User: The target is a KTSC domain-containing protein from Bacteroidota, possibly just one domain of it: MIKHLHIIFFLFLAACNSGGSNPENADRISCGHIPENFSSYHEAISVIEKSDFKYSDDVNTTRSSWIRGARFYSCSGNEGYFIIETDNGIYIHKNMPVHVWNAFKTADSFGRFYNAYIKNNYQLLLN

The starting design is a 65-residue minibinder: PSPEEIEREAEALAARLRGRSKAEMRRILHRYFEEHPERAAAVFERVLDNDEELGRIFLGPNGAQ

The two are predicted to dock like this:
């Protein structure tokens, strides 16, 4: 067992702890560095939700029968990514104007508004 | 805005949309949402409920049911 050698040395590894700040900060992506292309929607959702956007917002969806969450992320403040969680899955849209997000937040039916105005627009193309 | 005003605005918006291509309707709606961010969703939802043809266009065969 080599657990102890490494109080000194592998403090730097398993628990390089004097400043436990490093790995989390190194993994964060900010505006200007967000990838333009993704190979899957799962990757896109994961990367976008982990990124530091200049503008972010969400809405309470408890009044919806099938929408479980909705979030908006923007660098410019004029358009951004929209992520919606439904009973059928999680979907991501790109280049959605902030005015559409604001309208969505106030819709009487999130699901109906999504289907009518968002679902077939603002497509994130893979690749 | 009152329910009566929302209904009146919905009729006006529906009239602007009728007979247009989907591309033109999107441009009209985009501007409307930009200009009236706090009421646009309510007004649009009334359009979908009140106008069978527009409901079908935006929601499919089950339109404004």
């Amino acid at each position: 067992m080599i657990k102890h050698l490494h109080i000194i040395f592998f403090l730097f590894l398993a628990a390089c702890n004097s400043g436990g700040s490093n790995p989390e900060n190194a993994d964060r992506i900010s505006c200007g560095h967000i990838p333009e292309n993704f190979s899957s929607y799962h990757e896109a959702i994961s990367v976008i939700e982990k990124s530091d956007f200049k503008y972010s917002d969400d809405v309470n969806t408890t009044r919806s029968s099938w929408i479980r969450g909705a979030r908006f992320y923007s660098c410019s403040g004029n358009e951004g990514y929209f992520i919606i969680e439904t009973d059928n899955g999680i979907y991501i849209h790109k280049n959605m104007p902030v005015h559409v997000w604001n309208a969505f937040k106030t819709a009487d039916s999130f699901g109906r508004f999504y289907n009518a105005y968002i679902k077939n627009n603002y497509q994130l193309l893979l690749n | 805005p009152s329910p009566e005003e929302i209904e009146r605005e919905a009729e006006a918006l529906a009239a602007r949309l009728r007979g247009r291509s989907k591309a033109e309707m999107r441009r009209i709606l985009h501007r409307y949402f930009e200009e009236h961010p706090e009421r646009a969703a309510a007004v649009f939802e009334r359009v979908l409920d009140n106008d069978e043809e527009l409901g079908r266009i935006f929601l499919g065969p089950n339109g404004a049911q």

Where do they meet?

Reply: Binder helices 2, 3 and 4 lie against a largely helical patch of the target, including His99, Ala103, Arg112, Phe113, Ala116 and Tyr117. Residues numbered 99 or higher here are the target's, and the rest are the binder's. Nothing is measured in a lab: structures and outcomes alike are computed. Each variant is built on the incumbent, the best design so far.

User: Phe58, in helix 4, rests against Ala116. Would Phe58Arg bind better or worse than the starting design?

Reply: Far worse, by prediction, with no reliable bound arrangement. A charged side chain probably suits this nonpolar contact poorly.

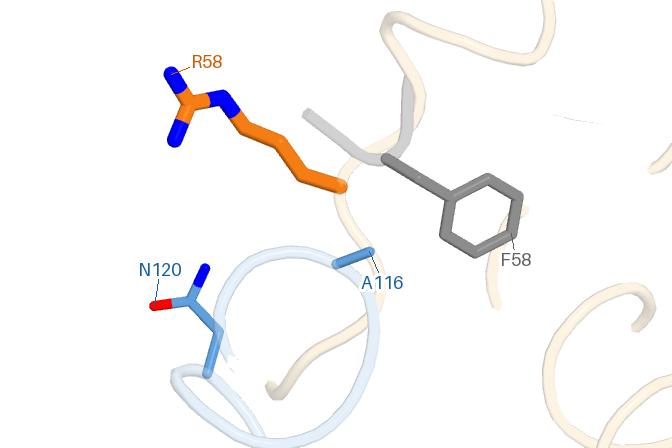
Phe58Arg on the earlier pose near Ala116 and Asn120, with the old side chain gray, the new one orange and target residues blue. In every panel, a dashed line is a polar contact in that particular model; the text goes by what most predictions agree on, which may be fewer bonds.

User: Arg26 grazes Asn121, Leu29 touches Tyr117, and Ala41 meets Ala103 and Phe113. Glu45 lies against Ala107 and the like-charged Asp108, hydrogen-bonding to the backbone of Asp108 and Ser109. How does Arg26His/Leu29Phe/Ala41Met/Glu45Tyr affect the favourability of binding?

Reply: Predicted favourability drops sharply, and the binder's placement becomes uncertain. Crowding is plausible, but no single edit can be blamed.

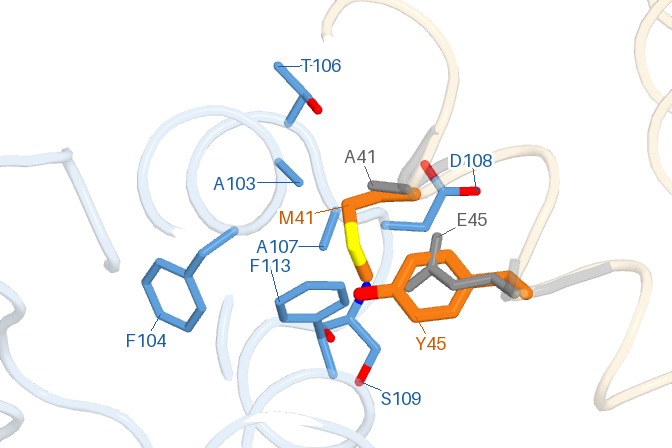
Glu45Tyr and Ala41Met on the earlier pose, near Ala103, Ala107, Asp108 and Phe113.

User: Does Ala41Leu alone, in helix 3 against Ala103 and Phe113, make a stronger binder?

Reply: No, it is predicted to be much weaker, with no dependable pose. There may be room here only for a small side chain.

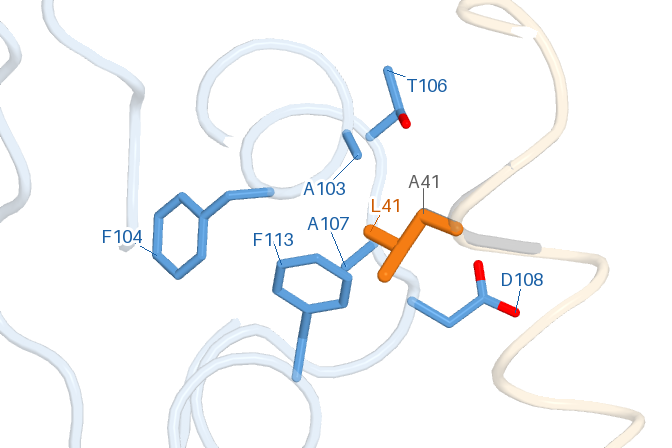
Ala41Leu on the earlier pose, near Ala103, Ala107 and Phe113.

User: Arg26, in helix 2, only brushes Asn121. Does Arg26Glu loosen the hold?

Reply: Yes, the modelled hold is greatly reduced. So faint a contact doesn't explain it, though the charge reversal may matter.

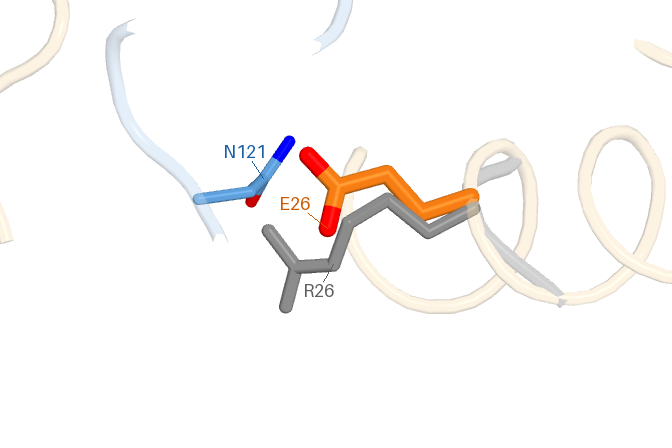
Arg26Glu on the earlier pose, near Asn121.

User: Glu34 touches His99, and Glu45 binds the backbone around Asp108. Leu48 skims Arg112 and Ala116, while Leu59 sits against both. Is binding diminished in Glu34Asp/Glu45Arg/Leu48Phe/Leu59Phe?

Reply: Yes, heavily, in the prediction, and no clear complex emerges. Three larger side chains near Arg112, one of them positive, may crowd or repel it.

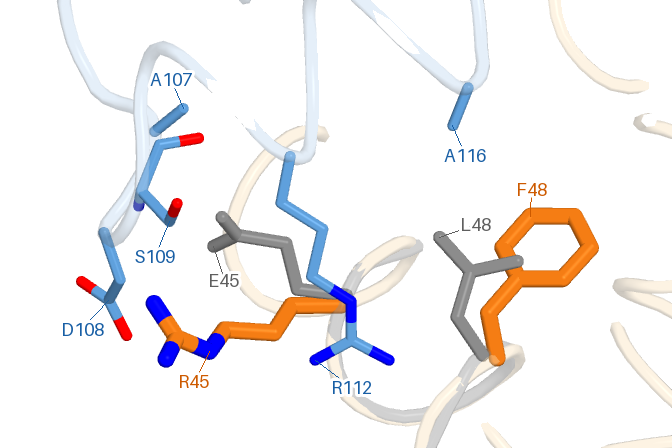
Glu45Arg and Leu48Phe on the earlier pose, near Asp108, Arg112 and Ala116.

User: Ile57, in helix 4, has no lasting target contact. Would Ile57Val bind better or worse?

Reply: Better, by prediction, and it becomes the incumbent. Val57 makes no steady contact either, but Leu59 now also reaches Asn115. The smaller side chain may let the helix settle differently.

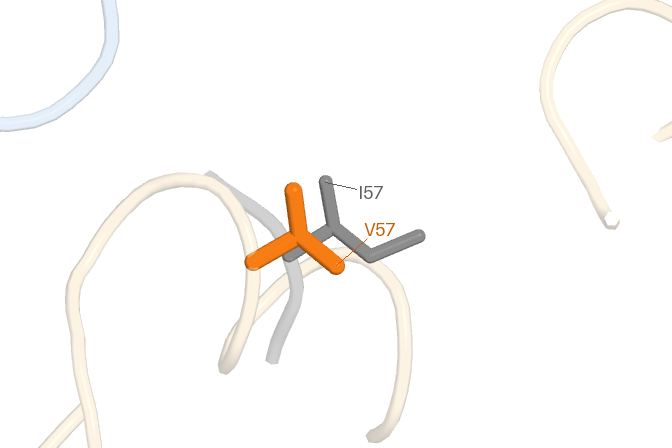
Ile57Val, with no target residue close enough to draw.

User: Glu34, in helix 2, leans on His99. What does Glu34Pro do to the favourability of binding?

Reply: The computed favourability falls steeply, leaving no trustworthy pose. Proline lacks a backbone NH and probably distorts the helix.

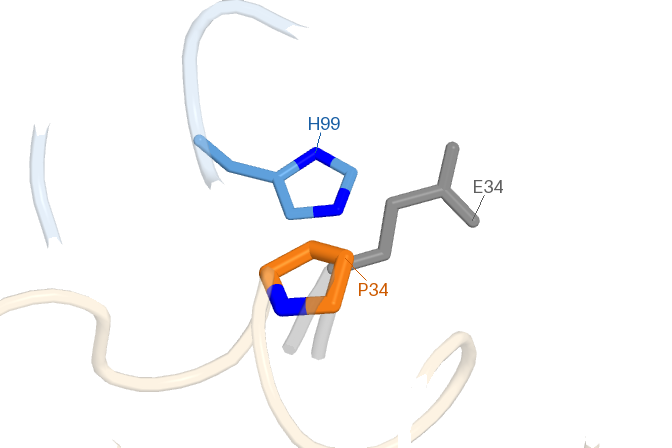
Glu34Pro beside His99.

User: Arg26 grazes Asn121. Glu45 hydrogen-bonds around Asp108 and, through backbone, with Arg112. Asp49 forms a salt bridge with Arg112, and Leu59 touches Arg112, Asn115 and Ala116. Is Arg26Phe/Glu45Lys/Asp49Glu/Leu59Glu stronger than the incumbent?

Reply: No, it is expected to be far weaker, without a settled placement. Lysine near Arg112 or a disturbed salt bridge could contribute, but the edits can't be separated.

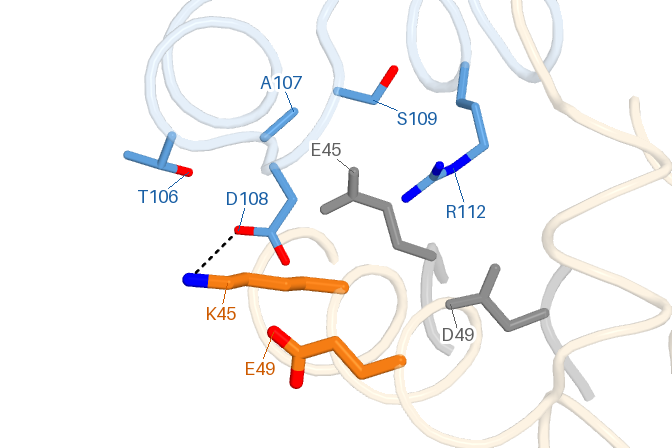
Glu45Lys and Asp49Glu near Asp108, Ser109 and Arg112.

User: Does Glu45Tyr alone, replacing the helix 3 acid that contacts Ala107, Asp108, Ser109 and Arg112, reduce the hold?

Reply: Yes, the predicted hold is far poorer, and the pose is unresolved. A bulky, neutral ring probably cannot reproduce the acid's polar contacts.

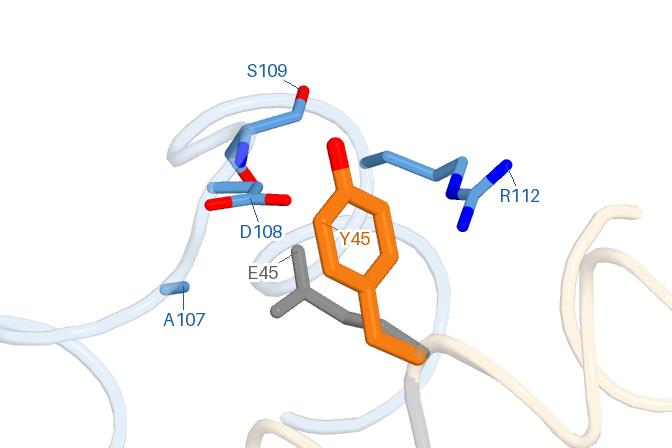
Glu45Tyr on the earlier pose, near Ala107, Asp108, Ser109 and Arg112.

User: His30 has a backbone hydrogen bond with Tyr117, and Tyr32 has no steady contact. Glu45 still meets Asp108 and Arg112, and Leu59 meets Arg112, Asn115 and Ala116. Is binding diminished in His30Asp/Tyr32Phe/Glu45Gln/Leu59Phe?

Reply: Yes, modelled binding is severely diminished, with no convincing complex. Losing the charge at 45 is one candidate among four.

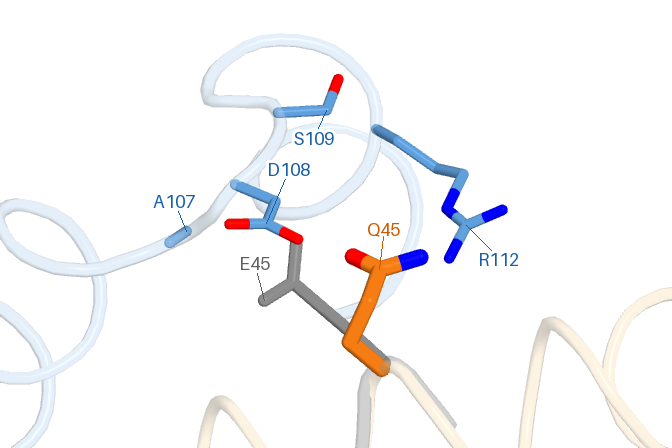
Glu45Gln on the earlier pose, near Asp108, Ser109 and Arg112.

User: Would Glu34Gln, at the contact with His99, bind better or worse?

Reply: Far worse, by prediction, with no reliable placement. Glutamine keeps the size, so this design may depend on the charge.

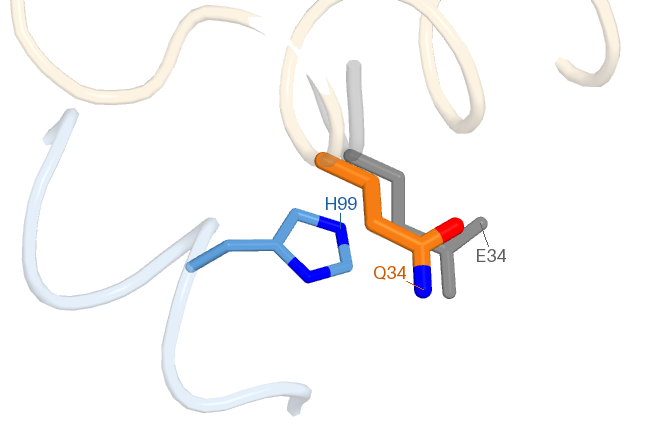
Glu34Gln beside His99.

User: His30 has its backbone bond with Tyr117, and Glu45 its bonds around Asp108 and Arg112. Leu48 skims Arg112 and Ala116, and Leu59 touches those two and Asn115. How does His30Asp/Glu45Asp/Leu48Met/Leu59Asp affect favourability?

Reply: Predicted favourability rises greatly, making this the incumbent. Asp30 hydrogen-bonds to His99 and Tyr117. Asp45 and Asp59 join Asp49 in salt bridges with Arg112, although Asp45 remains near the like-charged Asp108. Met48 packs against Arg112 and Ala116.

Elsewhere, Arg26 gains hydrogen bonds to Tyr117 and Tyr122, while Ala41 leaves Ala103 and Phe58 eases off Ala116. Short acids seem to complement the target's hydrogen-bond donors and positive charge, but the credit belongs to the set: His30Asp also appears in a much poorer variant.

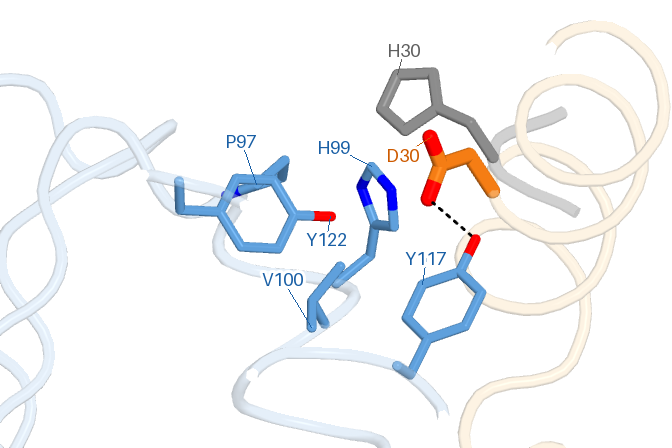
His30Asp near His99, Val100, Tyr117 and Tyr122.

User: Phe58 now only brushes Asn115 and Ala116. Is Phe58Asp a stronger binder?

Reply: No, it is computed to be much weaker, with no dependable pose. The light contact hardly explains that, so the ring may be supporting the binder's own fold.

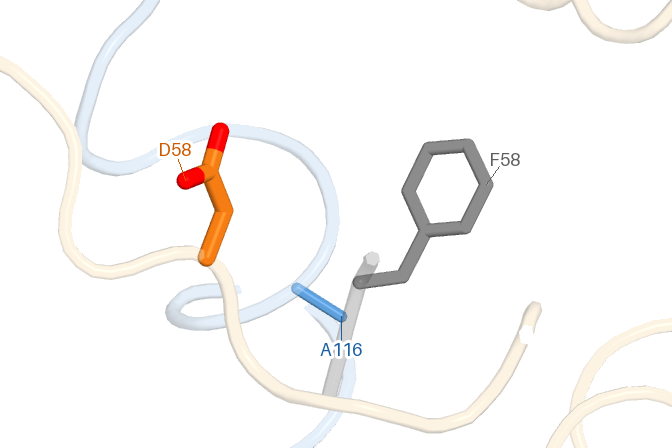
Phe58Asp on the earlier pose, near Ala116.

User: Phe33 nestles against Ala103, Phe113 and Tyr117. Glu34 touches His99, Asp59 pairs with Arg112, and the terminal Gln65 grazes Asn120. Does Phe33Ala/Glu34Asn/Asp59Gln/Gln65Tyr reduce the hold?

Reply: Yes, the predicted hold drops drastically, and placement is unclear. Removing the central Phe33 ring probably leaves a cavity, though that edit isn't tested alone.

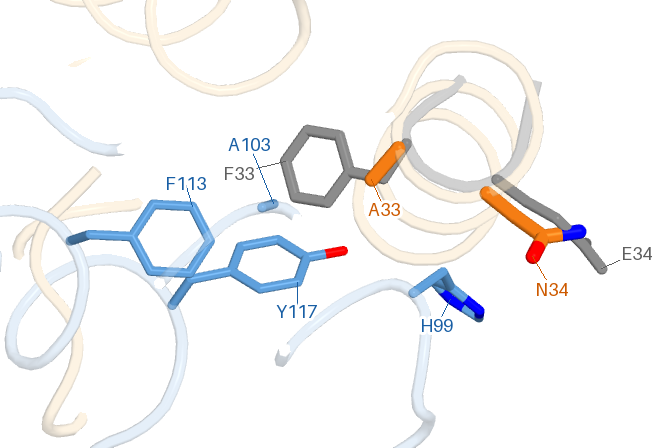
Phe33Ala and Glu34Asn on the earlier pose, near His99, Ala103, Phe113 and Tyr117.

User: Glu34 still rests on His99. Is binding diminished by Glu34Gln in this incumbent?

Reply: No, predicted binding is about the same, and the edit isn't kept. Gln34 retains the His99 contact. With Asp30 now engaging His99, the charge at 34 may be dispensable, so one edit can fare differently in different backgrounds.

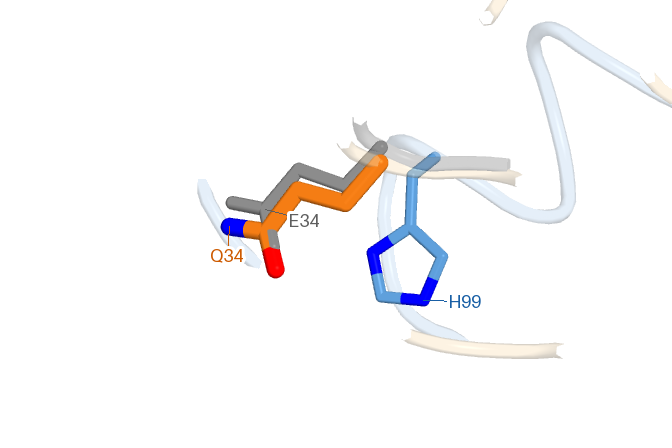
Glu34Gln next to His99.

User: Leu29 touches Tyr117 and Glu34 touches His99. Pro37, in a loop, skims Thr106, and Ala40 skims Ala103. Would Leu29Tyr/Glu34Gln/Pro37Trp/Ala40Ile bind better or worse?

Reply: Far worse, by prediction, with no clear complex. Glu34Gln is tolerated alone here, so suspicion falls on the three bulkier replacements.

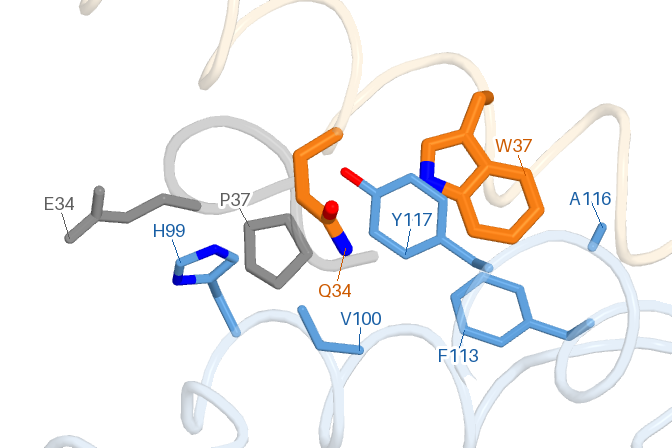
Pro37Trp and Glu34Gln on the earlier pose, near His99, Val100, Phe113 and Tyr117.

User: Leu29 meets Tyr117, Asp30 bonds to His99 and Tyr117, Pro37 skims Thr106, and Asp59 pairs with Arg112. What does Leu29Phe/Asp30Glu/Pro37Phe/Asp59Asn do to favourability?

Reply: Modelled favourability plunges, and the pose is unresolved. A longer acid may misplace the hydrogen bonds at 30, or the new rings may disturb packing.

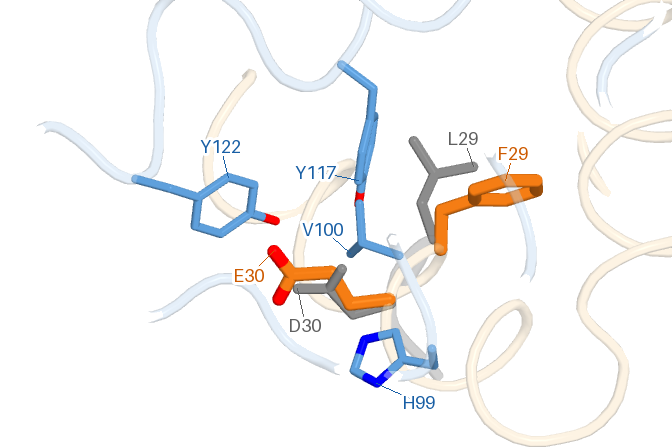
Asp30Glu and Leu29Phe on the earlier pose, near His99, Tyr117 and Tyr122.

User: Val47 and Glu52 have no lasting target contacts. Met48 lies against Arg112 and Ala116, and Asp59 pairs with Arg112. Is Val47Ile/Met48Leu/Glu52Ser/Asp59Leu stronger?

Reply: No, it is predicted to be about equivalent, so the incumbent stays. Ile47 and Ser52 make no steady contact, and Leu48 only grazes Arg112 and Ala116. Leu59 trades the salt bridge for packing on those two, and Phe58 returns to Ala116.

Packing may compensate for the lost charge pair. Since both original leucines are back, Asp30 and Asp45 look like the more important parts of the earlier gain.

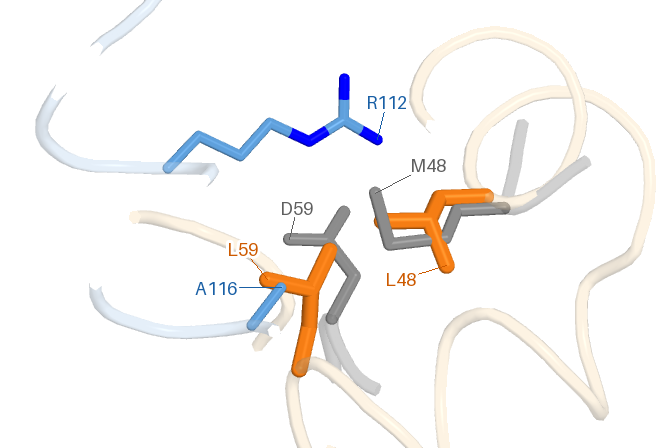
Asp59Leu and Met48Leu near Arg112 and Ala116.

User: Does Phe58Val, where the ring brushes Asn115 and Ala116, reduce the hold?

Reply: Yes, the expected hold is far weaker, with no trustworthy placement. Valine fails like arginine and aspartate, suggesting that this position needs bulk or a ring as well as nonpolar character.

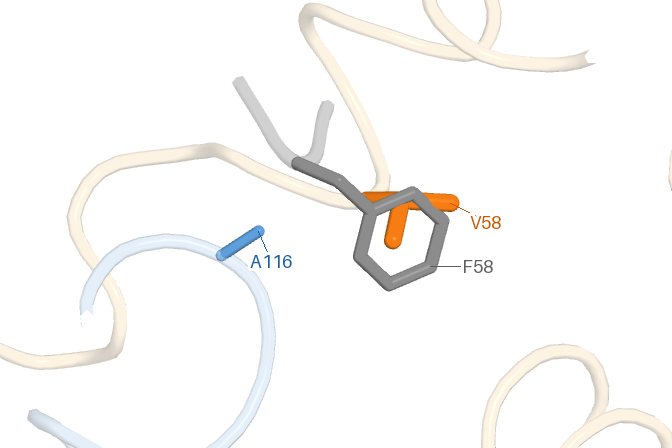
Phe58Val on the earlier pose, near Ala116.

User: Which design is best overall?

Reply: The one carrying His30Asp/Glu45Asp/Leu48Met/Ile57Val/Leu59Asp, which has a confidently modelled interface and is predicted to bind far better than the start: PSPEEIEREAEALAARLRGRSKAEMRRILDRYFEEHPERAAAVFDRVMDNDEELGRVFDGPNGAQ

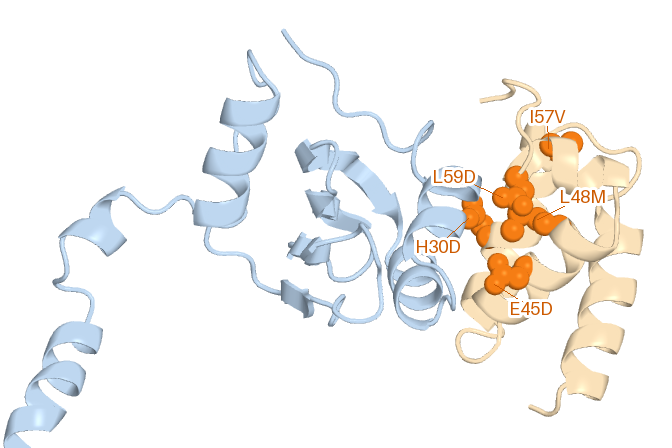
The final complex, with the target pale blue, the binder pale orange and side chains that differ from the start as orange spheres.

User: What does this target want from a binder?

Reply: The predictions favor a nonpolar centre with polar anchors on either side. Leu29, Phe33, a small Ala41 and Phe44 cover the surface formed by the target's Ala103, Phe113, Ala116 and Tyr117. On one side, Asp30 bonds to His99 and Tyr117, while Arg26 reaches Tyr117 and Tyr122. On the other, Asp45 and Asp49 pair with Arg112.

The predictions also favor keeping Phe58 and Val57, despite little direct contact. There appears to be latitude for methionine or leucine at 48, aspartate or leucine at 59 and, in the final background, glutamine at 34. They argue against extra bulk at 41, tyrosine at 45, glutamate at 26, proline at 34, and small or charged replacements for Phe58.